# Nanobody substitutions against a Peregrinibacteria Nudix hydrolase domain

A methionine stood out at this site: its flexible, nonpolar side chain projected from a strand of the target and met both CDR1 and CDR2 of the starting nanobody. The target was a Nudix hydrolase domain-containing protein from Candidatus Peregrinibacteria. All structures and binding effects described here came from calculation, not experiment.

Target sequence: MKELYSGHGWHVTLEEAPLPNGKTKTIARVRRCDTAHVIAITERGNVLLLREYRPFFGGYIWMLPTGRVNKEPDPKTAALRELQEETGYRAEEITFLCSGNHSEGFPTMNHIFVAGKLTHDPLPQDETELIEVHECSVAEAIDKVCSESHVHMPSAYGLLRYARENGL

Starting nanobody (VHH, 114 residues): DVQLQESGGGLVQAGGSLRLSCAASGSTKPLYIMGWWRQAPGKEREFVARINILGNAELADSVKGRFTISIDSAENTLALQMNRLKPEDTAVYYCFAWRPNSYWGQGTQVTVSS

Predicted structure:
Amino acid sequence: MKELYSGHGWHVTLEEAPLPNGKTKTIARVRRCDTAHVIAITERGNVLLLREYRPFFGGYIWMLPTGRVNKEPDPKTAALRELQEETGYRAEEITFLCSGNHSEGFPTMNHIFVAGKLTHDPLPQDETELIEVHECSVAEAIDKVCSESHVHMPSAYGLLRYARENGL
Amino acid sequence: DVQLQESGGGLVQAGGSLRLSCAASGSTKPLYIMGWWRQAPGKEREFVARINILGNAELADSVKGRFTISIDSAENTLALQMNRLKPEDTAVYYCFAWRPNSYWGQGTQVTVSS
């Protein structure tokens, strides 16, 4: 197995994949850590949605509170920390909704949670993160996320999955 | 629920190798994440290596190039190959698994003598 690039939290590797016909195929993988995403539900039944500036796109996009699963052993702990850091809310309830992956060549898992019983308890913010917190209905959140020219797919999938499972 | 059984710890000379194993039992559903953390005397538990069910592995900087993590998802068995061991690697090594609850093993002692 060959590493082609390593830097800035990214790793690009080549590997030989066996095929059912007995031959092999060289495939590339783009590797980075798993992520955690939070559907934070208020007492009104609304969701906390971020409007965040993303230099990669030169603009703001709509997305769920999101963080990397780095120092914590599990994605739930990372989800709670990131929710509090990005929205200023601490959650007393959190349940696992689902996990998914980005694409074939990108073995990062996206772990999606639903959080409730929110208490405003802000943490210090990173000055380089430009984030606005909005409270909107689940339907509005879906419209906002899915109507962007850049759709944040873990947020879109999570919200749609949540809406379907709750008859919304 | 998931039960984790570690094995393979022990005493080894500096520069030597050990292979830790962790067998997962008690559930037929896949584990999304498995990994190894370690705790040296007087220190906080620290990350060593983690692998997700899609085979994406991450290692702590202090062990990159020396340790390799692997998982047999069909057997729910996690392995940590530790090469070129240093006295600083002496610690209790804990197996960890997540789906969506966290599960920890009881730990296995690794001692690296100079």

Numbering is sequential along each chain and follows no antibody scheme. The methionine, target M109, was contacted by binder Y32, N52, I53 and L54. CDR3 and nearby framework residues covered target P73, D74 and P75, with CDR3 also reaching target F96. At each step, a script made substitutions in the template, the best design so far, and the variant was compared with that template.

## 1. L54->G and W98->F

L54->G in CDR2 with W98->F in CDR3 was predicted to bind worse. L54 had rested on target N101, P107 and M109, while W98 had spanned target D74, P75, F96, H111 and F113. The variant could not be placed reliably. Both substitutions removed nonpolar surface, and glycine may also have loosened CDR2. The starting design remained the template.

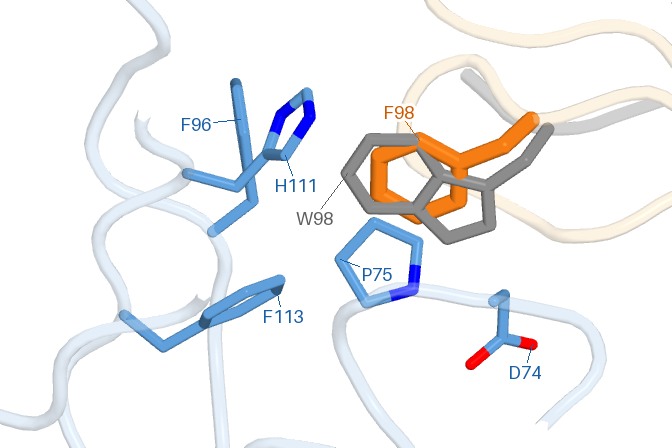
Binder W98->F near target D74, P75, F96, H111 and F113, with the old side chain gray, the new one orange and target residues blue. Only one of the repeated predictions is pictured each time, with dashes for its possible hydrogen bonds; the description keeps to bonds found in a majority of the models.

## 2. W98->F and P100->A

With W98->F and P100->A, both in CDR3, the modelled interface improved. F98 retained target P75, F96 and F113 but left D74 and H111, and A100 lay against target F96 as proline had. Binder Y32 now reached target H111, while binder R50 and S102 added packing on N70 and D74, respectively. The smaller ring was evidently acceptable here, pointing to L54->G as the likelier liability in step 1. The pair was carried forward.

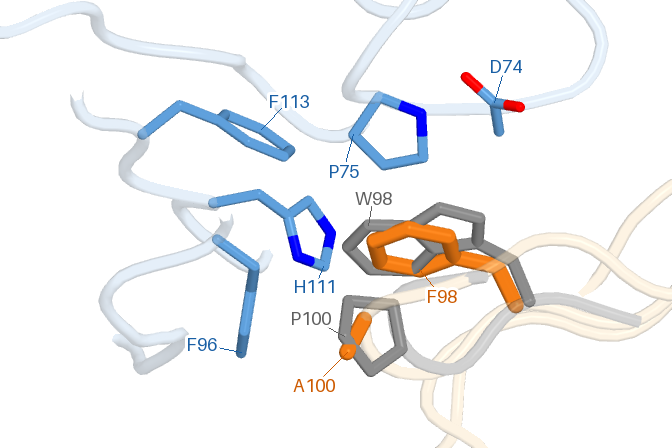
Binder W98->F and P100->A with target D74, P75, F96, H111 and F113.

## 3. F98->L and S102->P

The CDR3 substitutions F98->L and S102->P made the nanobody far less likely to bind, by the model. No dependable pose emerged. Leucine lacked the flat ring that had covered target P75, F96 and F113. Proline could not reproduce the serine's hydrogen bond to target D74 and may have strained the loop. Neither was kept.

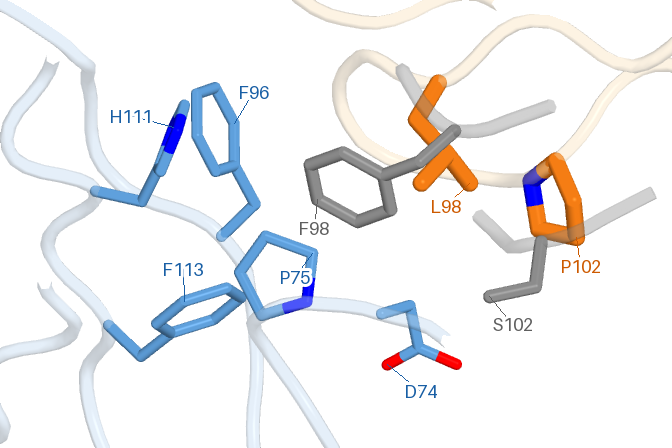
Binder F98->L and S102->P beside target D74, P75, F96, H111 and F113.

## 4. R50->E and F96->V

R50->E in CDR2 and F96->V in CDR3 were predicted to destabilize the complex greatly. R50 had donated hydrogen bonds to the backbone of target V69, N70 and E72, and binder F96 had covered target P73 and D74. The new binding geometry was uncertain, but glutamate would bring negative charge toward carbonyl oxygens and an acidic loop, while valine would cover less surface. The template was unchanged.

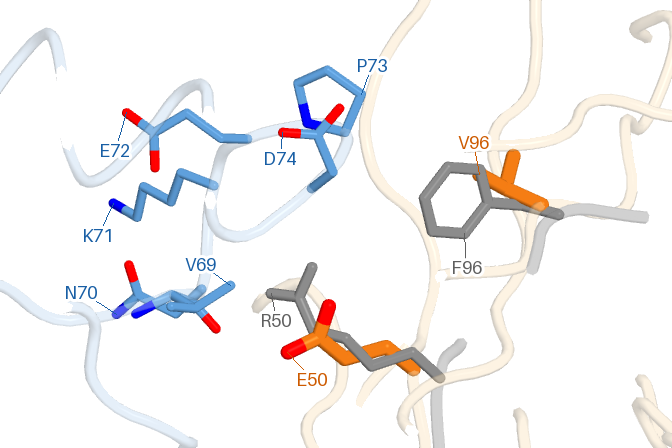
Binder R50->E and F96->V along the target loop from V69 to D74.

## 5. I33->R, N101->D and S102->V

A variant combining I33->R in CDR1 with N101->D and S102->V in CDR3 was predicted to bind better. R33 kept the isoleucine's packing on target P75 and H111, adding a salt bridge to D34 and a hydrogen bond to the E72 backbone. Binder N101 had only grazed target K76, whereas D101 formed a salt bridge with it. V102 gave up the hydrogen bond to target D74 but packed on both P73 and D74.

Elsewhere, binder F47 met target K71, F98 reached H111, and N56 bonded to the P107 backbone, while R50 largely withdrew from the target loop. Complementary charges plausibly outweighed the lost bonds, although no substitution was isolated. All three entered the template.

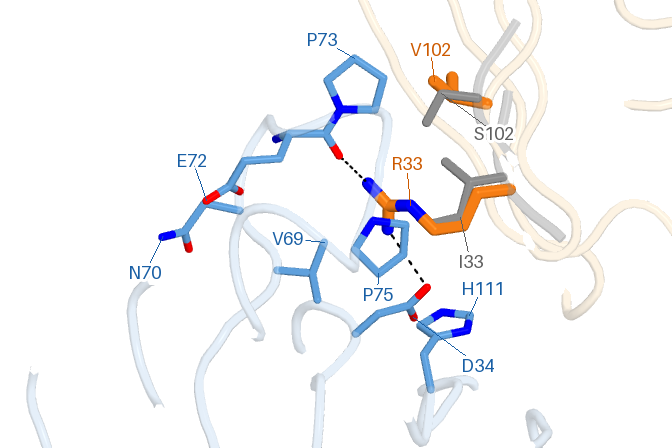
Binder I33->R and S102->V with target D34, V69, N70, E72, P73, P75 and H111.

## 6. R33->Y, R50->Q and N56->I

The modelled interface deteriorated sharply with R33->Y in CDR1 plus R50->Q and N56->I in CDR2. The variant had no credible placement. Tyrosine could not replace the salt bridge to target D34, and isoleucine lacked the amide with which N56 had bonded to target R31 and the backbone of R32 and P107. R50 had been only marginally engaged, so the other substitutions seemed the likelier causes. The set was discarded.

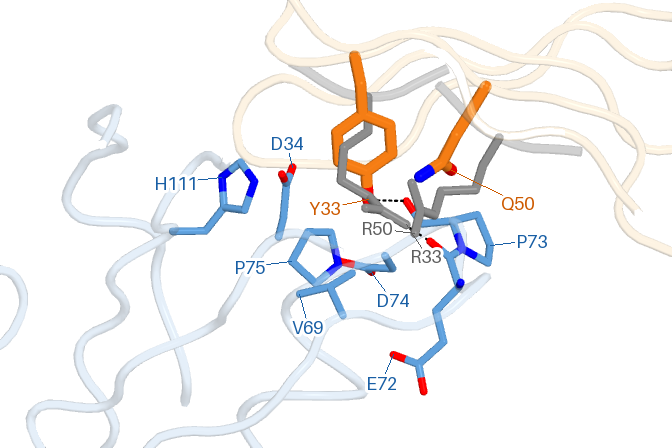
Binder R33->Y and R50->Q near target D34, V69, E72, P73, D74, P75 and H111.

## 7. Y32->M, L54->P and N56->D

Y32->M in CDR1, together with L54->P and N56->D in CDR2, was predicted to bind far worse. The pose was unresolved. Methionine removed the ring lying on target F96, S99 and M109, and proline constrained the turn beside target P107. Aspartate might have suited target R31, but its side chain could not donate hydrogen bonds to backbone carbonyls as asparagine could. The template stood.

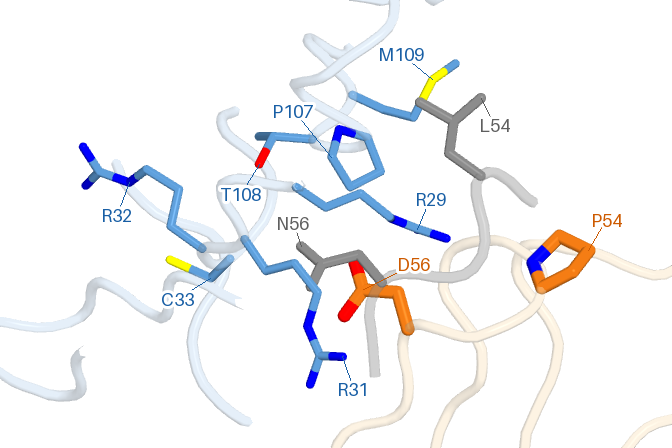
Binder N56->D and L54->P with target R29, R31, R32, C33, P107, T108 and M109.

## 8. R50->L and G55->N

R50->L and G55->N, both in CDR2, were predicted to stabilize the complex. R50 had merely brushed target C33 and N70, whereas L50 packed against K71, whose long hydrocarbon stem can accommodate a nonpolar partner. N55 preserved the glycine's backbone hydrogen bond to target R31, and binder N52 lost its packing on D34 while still bonding to it. Replacing an underused charge with packing offered a plausible explanation, but N55 may also have contributed. This variant became the template.

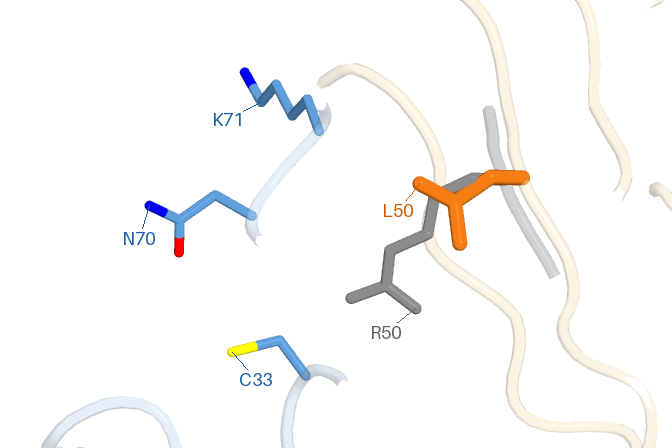
Binder R50->L beside target C33, N70 and K71.

## 9. L50->V and N52->D

After L50->V and N52->D in CDR2, binding was much less likely, by the model. No trustworthy complex was obtained. N52 had hydrogen-bonded to target D34 and the P107 backbone while touching M109, so aspartate probably set like charges against each other. The shorter valine may also have fallen short of target K71. Both were dropped.

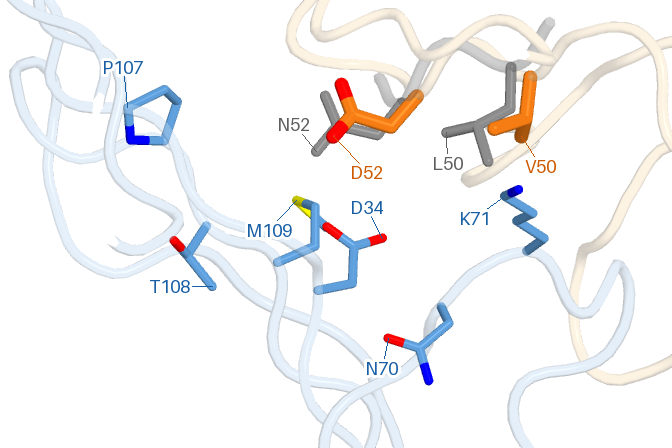
Binder N52->D and L50->V with target D34, N70, K71, P107, T108 and M109.

## 10. F96->S, F98->Y and V102->L

With F96->S, F98->Y and V102->L in CDR3, the modelled interface deteriorated. S96 scarcely reached target P73, on which phenylalanine had packed. Y98 held target D74 and P75 but lost F96 and H111, and binder Y32 also lost H111. L102 kept the valine's partners, target P73 and D74. Thinner aromatic packing was the probable cost, and the template was retained.

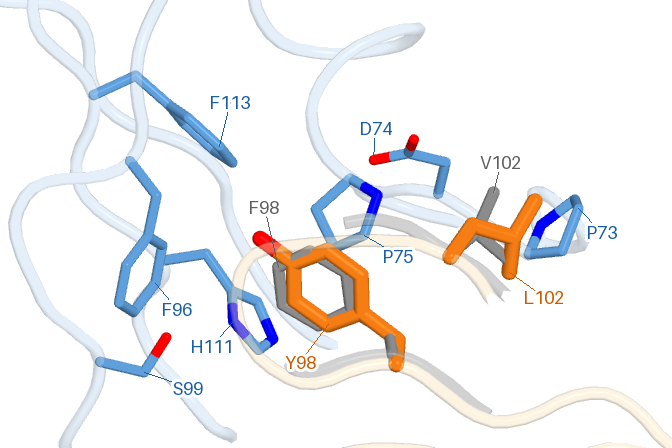
Binder F98->Y and V102->L with target P73, D74, P75, F96, S99, H111 and F113.

## 11. Y32->N, N55->R and N56->T

Y32->N in CDR1 with N55->R and N56->T in CDR2 was predicted to destabilize the complex severely. N32 hydrogen-bonded to target S99 and still touched M109, but abandoned F96 and H111. R55 made no persistent contact, perhaps repelled by target R31, which bonded instead to the backbone of binder A57. T56 packed on target R31 and kept the bond to the P107 backbone, but lost those to R31 and R32. The new bonds apparently did not compensate, and nothing was carried forward.

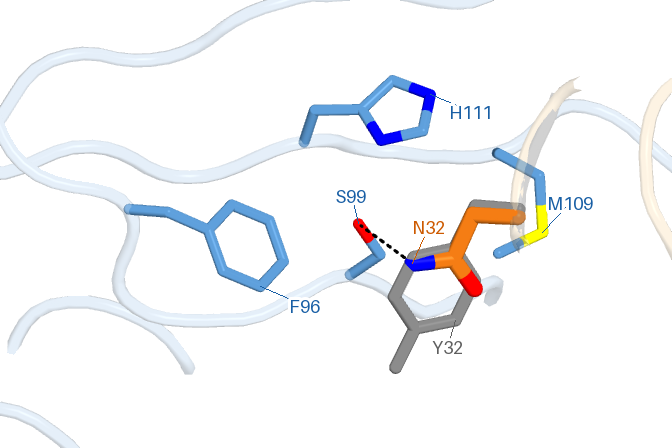
Binder Y32->N facing target F96, S99, M109 and H111.

## 12. Y32->Q and N56->F

The pairing of Y32->Q in CDR1 and N56->F in CDR2 was predicted to bind much worse. Q32 likewise bonded to target S99 and kept M109 while losing F96 and H111. F56 lay across target R31, R32, C33 and P107 without any of the asparagine's hydrogen bonds. Binder L54 gained target T108, but N55 lost its backbone bond to R31. Added bulk seemed a poor exchange for directed polar contacts, and the template stayed.

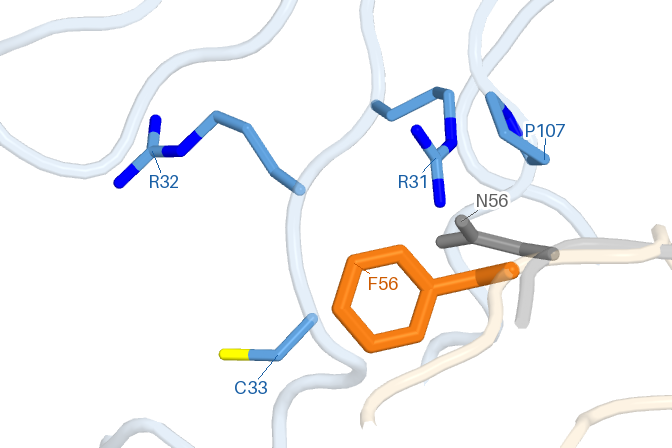
Binder N56->F against target R31, R32, C33 and P107.

## 13. Y32->F and L54->Y

Y32->F in CDR1 and L54->Y in CDR2 left the design less likely to bind, by the model. F32 retained target F96, S99 and M109 but not H111. Y54 kept the leucine's packing on target N101, P107 and M109, yet lost its backbone bond to R29. Binder N55 and N56 lost bonds to target R31 and the P107 backbone, respectively, although A57 gained one to R31. The larger ring may have shifted CDR2. Neither substitution was adopted.

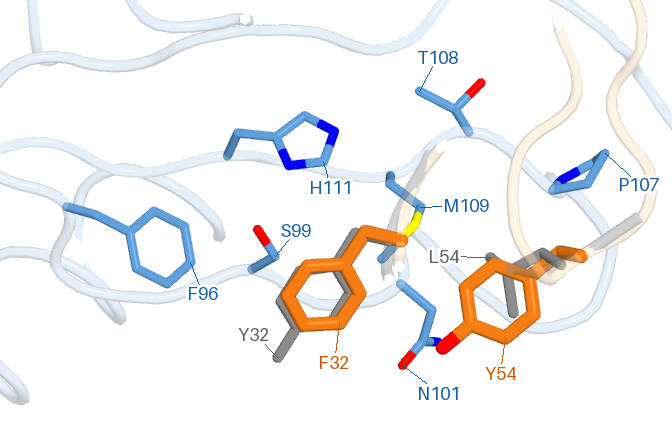
Binder L54->Y and Y32->F with target F96, S99, N101, P107, T108, M109 and H111.

## 14. R33->S, A57->S and F96->P

Under R33->S in CDR1, A57->S in CDR2 and F96->P in CDR3, the modelled interface deteriorated greatly. The variant's position was uncertain. Serine at 33 could not form the salt bridge to target D34, and proline at 96 removed the ring on target P73 and may have distorted the base of CDR3. A57 had only skimmed target R31. The template was kept.

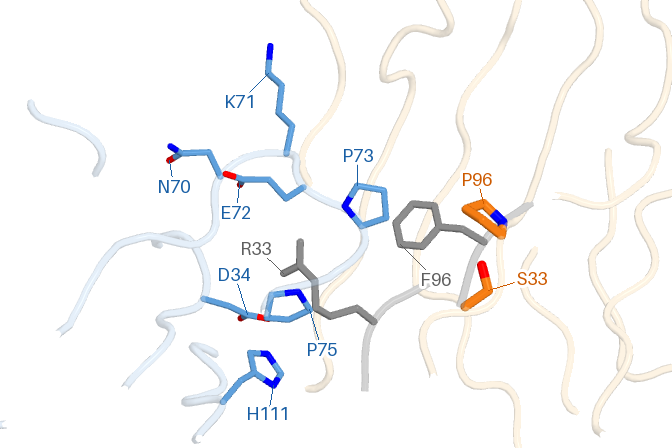
Binder R33->S and F96->P, laid onto the template's pose, with target D34, N70, K71, E72, P73, P75 and H111.

## 15. N52->L and F96->L

N52->L in CDR2 with F96->L in CDR3 was predicted to bind far worse. No convincing pose was found. Leucine at 52, though similar in size to asparagine, could not hydrogen-bond to target D34 or the P107 backbone. Leucine at 96 offered target P73 no aromatic face. Either loss could have been responsible, and the pair was set aside.

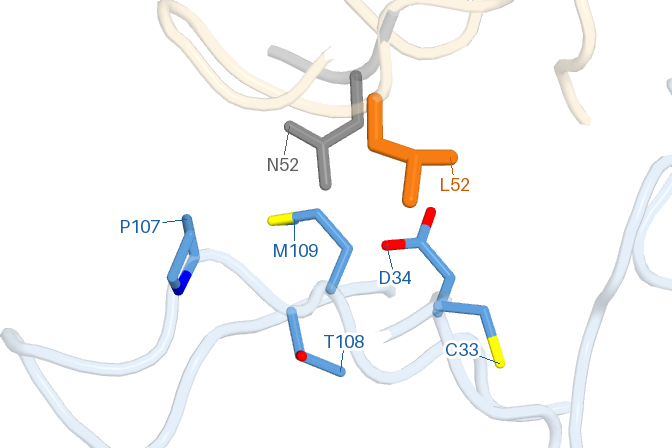
Binder N52->L, laid onto the template's pose, with target C33, D34, P107, T108 and M109.

## The best design and what the predictions favored

The best design was the template from step 8, carrying I33->R, R50->L, G55->N, W98->F, P100->A, N101->D and S102->V. It was predicted to bind far better than the starting nanobody, with moderate confidence in the modelled interface.

Final sequence: DVQLQESGGGLVQAGGSLRLSCAASGSTKPLYRMGWWRQAPGKEREFVALINILNNAELADSVKGRFTISIDSAENTLALQMNRLKPEDTAVYYCFAFRADVYWGQGTQVTVSS

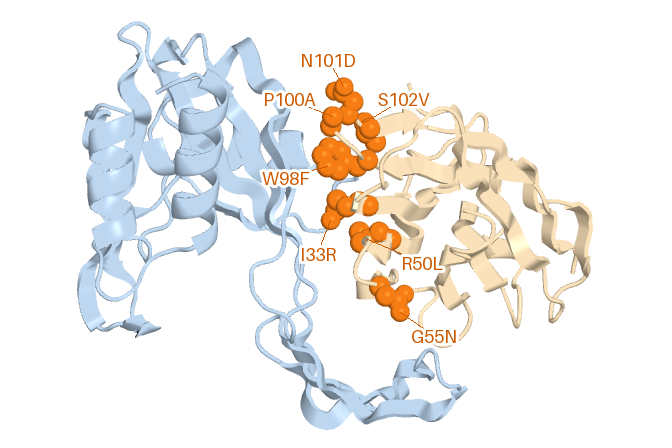
The whole final complex, with the target pale blue, the binder pale orange and side chains that differ from the start as orange spheres.

Because substitutions were always made in groups, preferences at single positions remained inferences. The predictions favored aromatic side chains on the target's nonpolar surface: binder Y32 across target F96, M109 and H111, binder F98 over P75 and its neighbors, and binder F96 on P73. Aliphatic packing completed this layer, with binder L54 on target P107 and M109, L50 on K71, and V102 on P73 and D74.

They also favored matched polar partners: binder R33 opposite target D34, and binder D101 opposite target K76. Asparagines at binder 52 and 56 supplied amides able to bond to both side chains and backbone, around target D34, R31, R32 and P107.

The predictions disfavored variants that put acids at binder 50, 52 or 56, replaced either asparagine with a nonpolar residue, or removed the arginine at 33. The same held for those that gave up the rings at 32, 96 or 98, or introduced proline at 54, 96 or 102.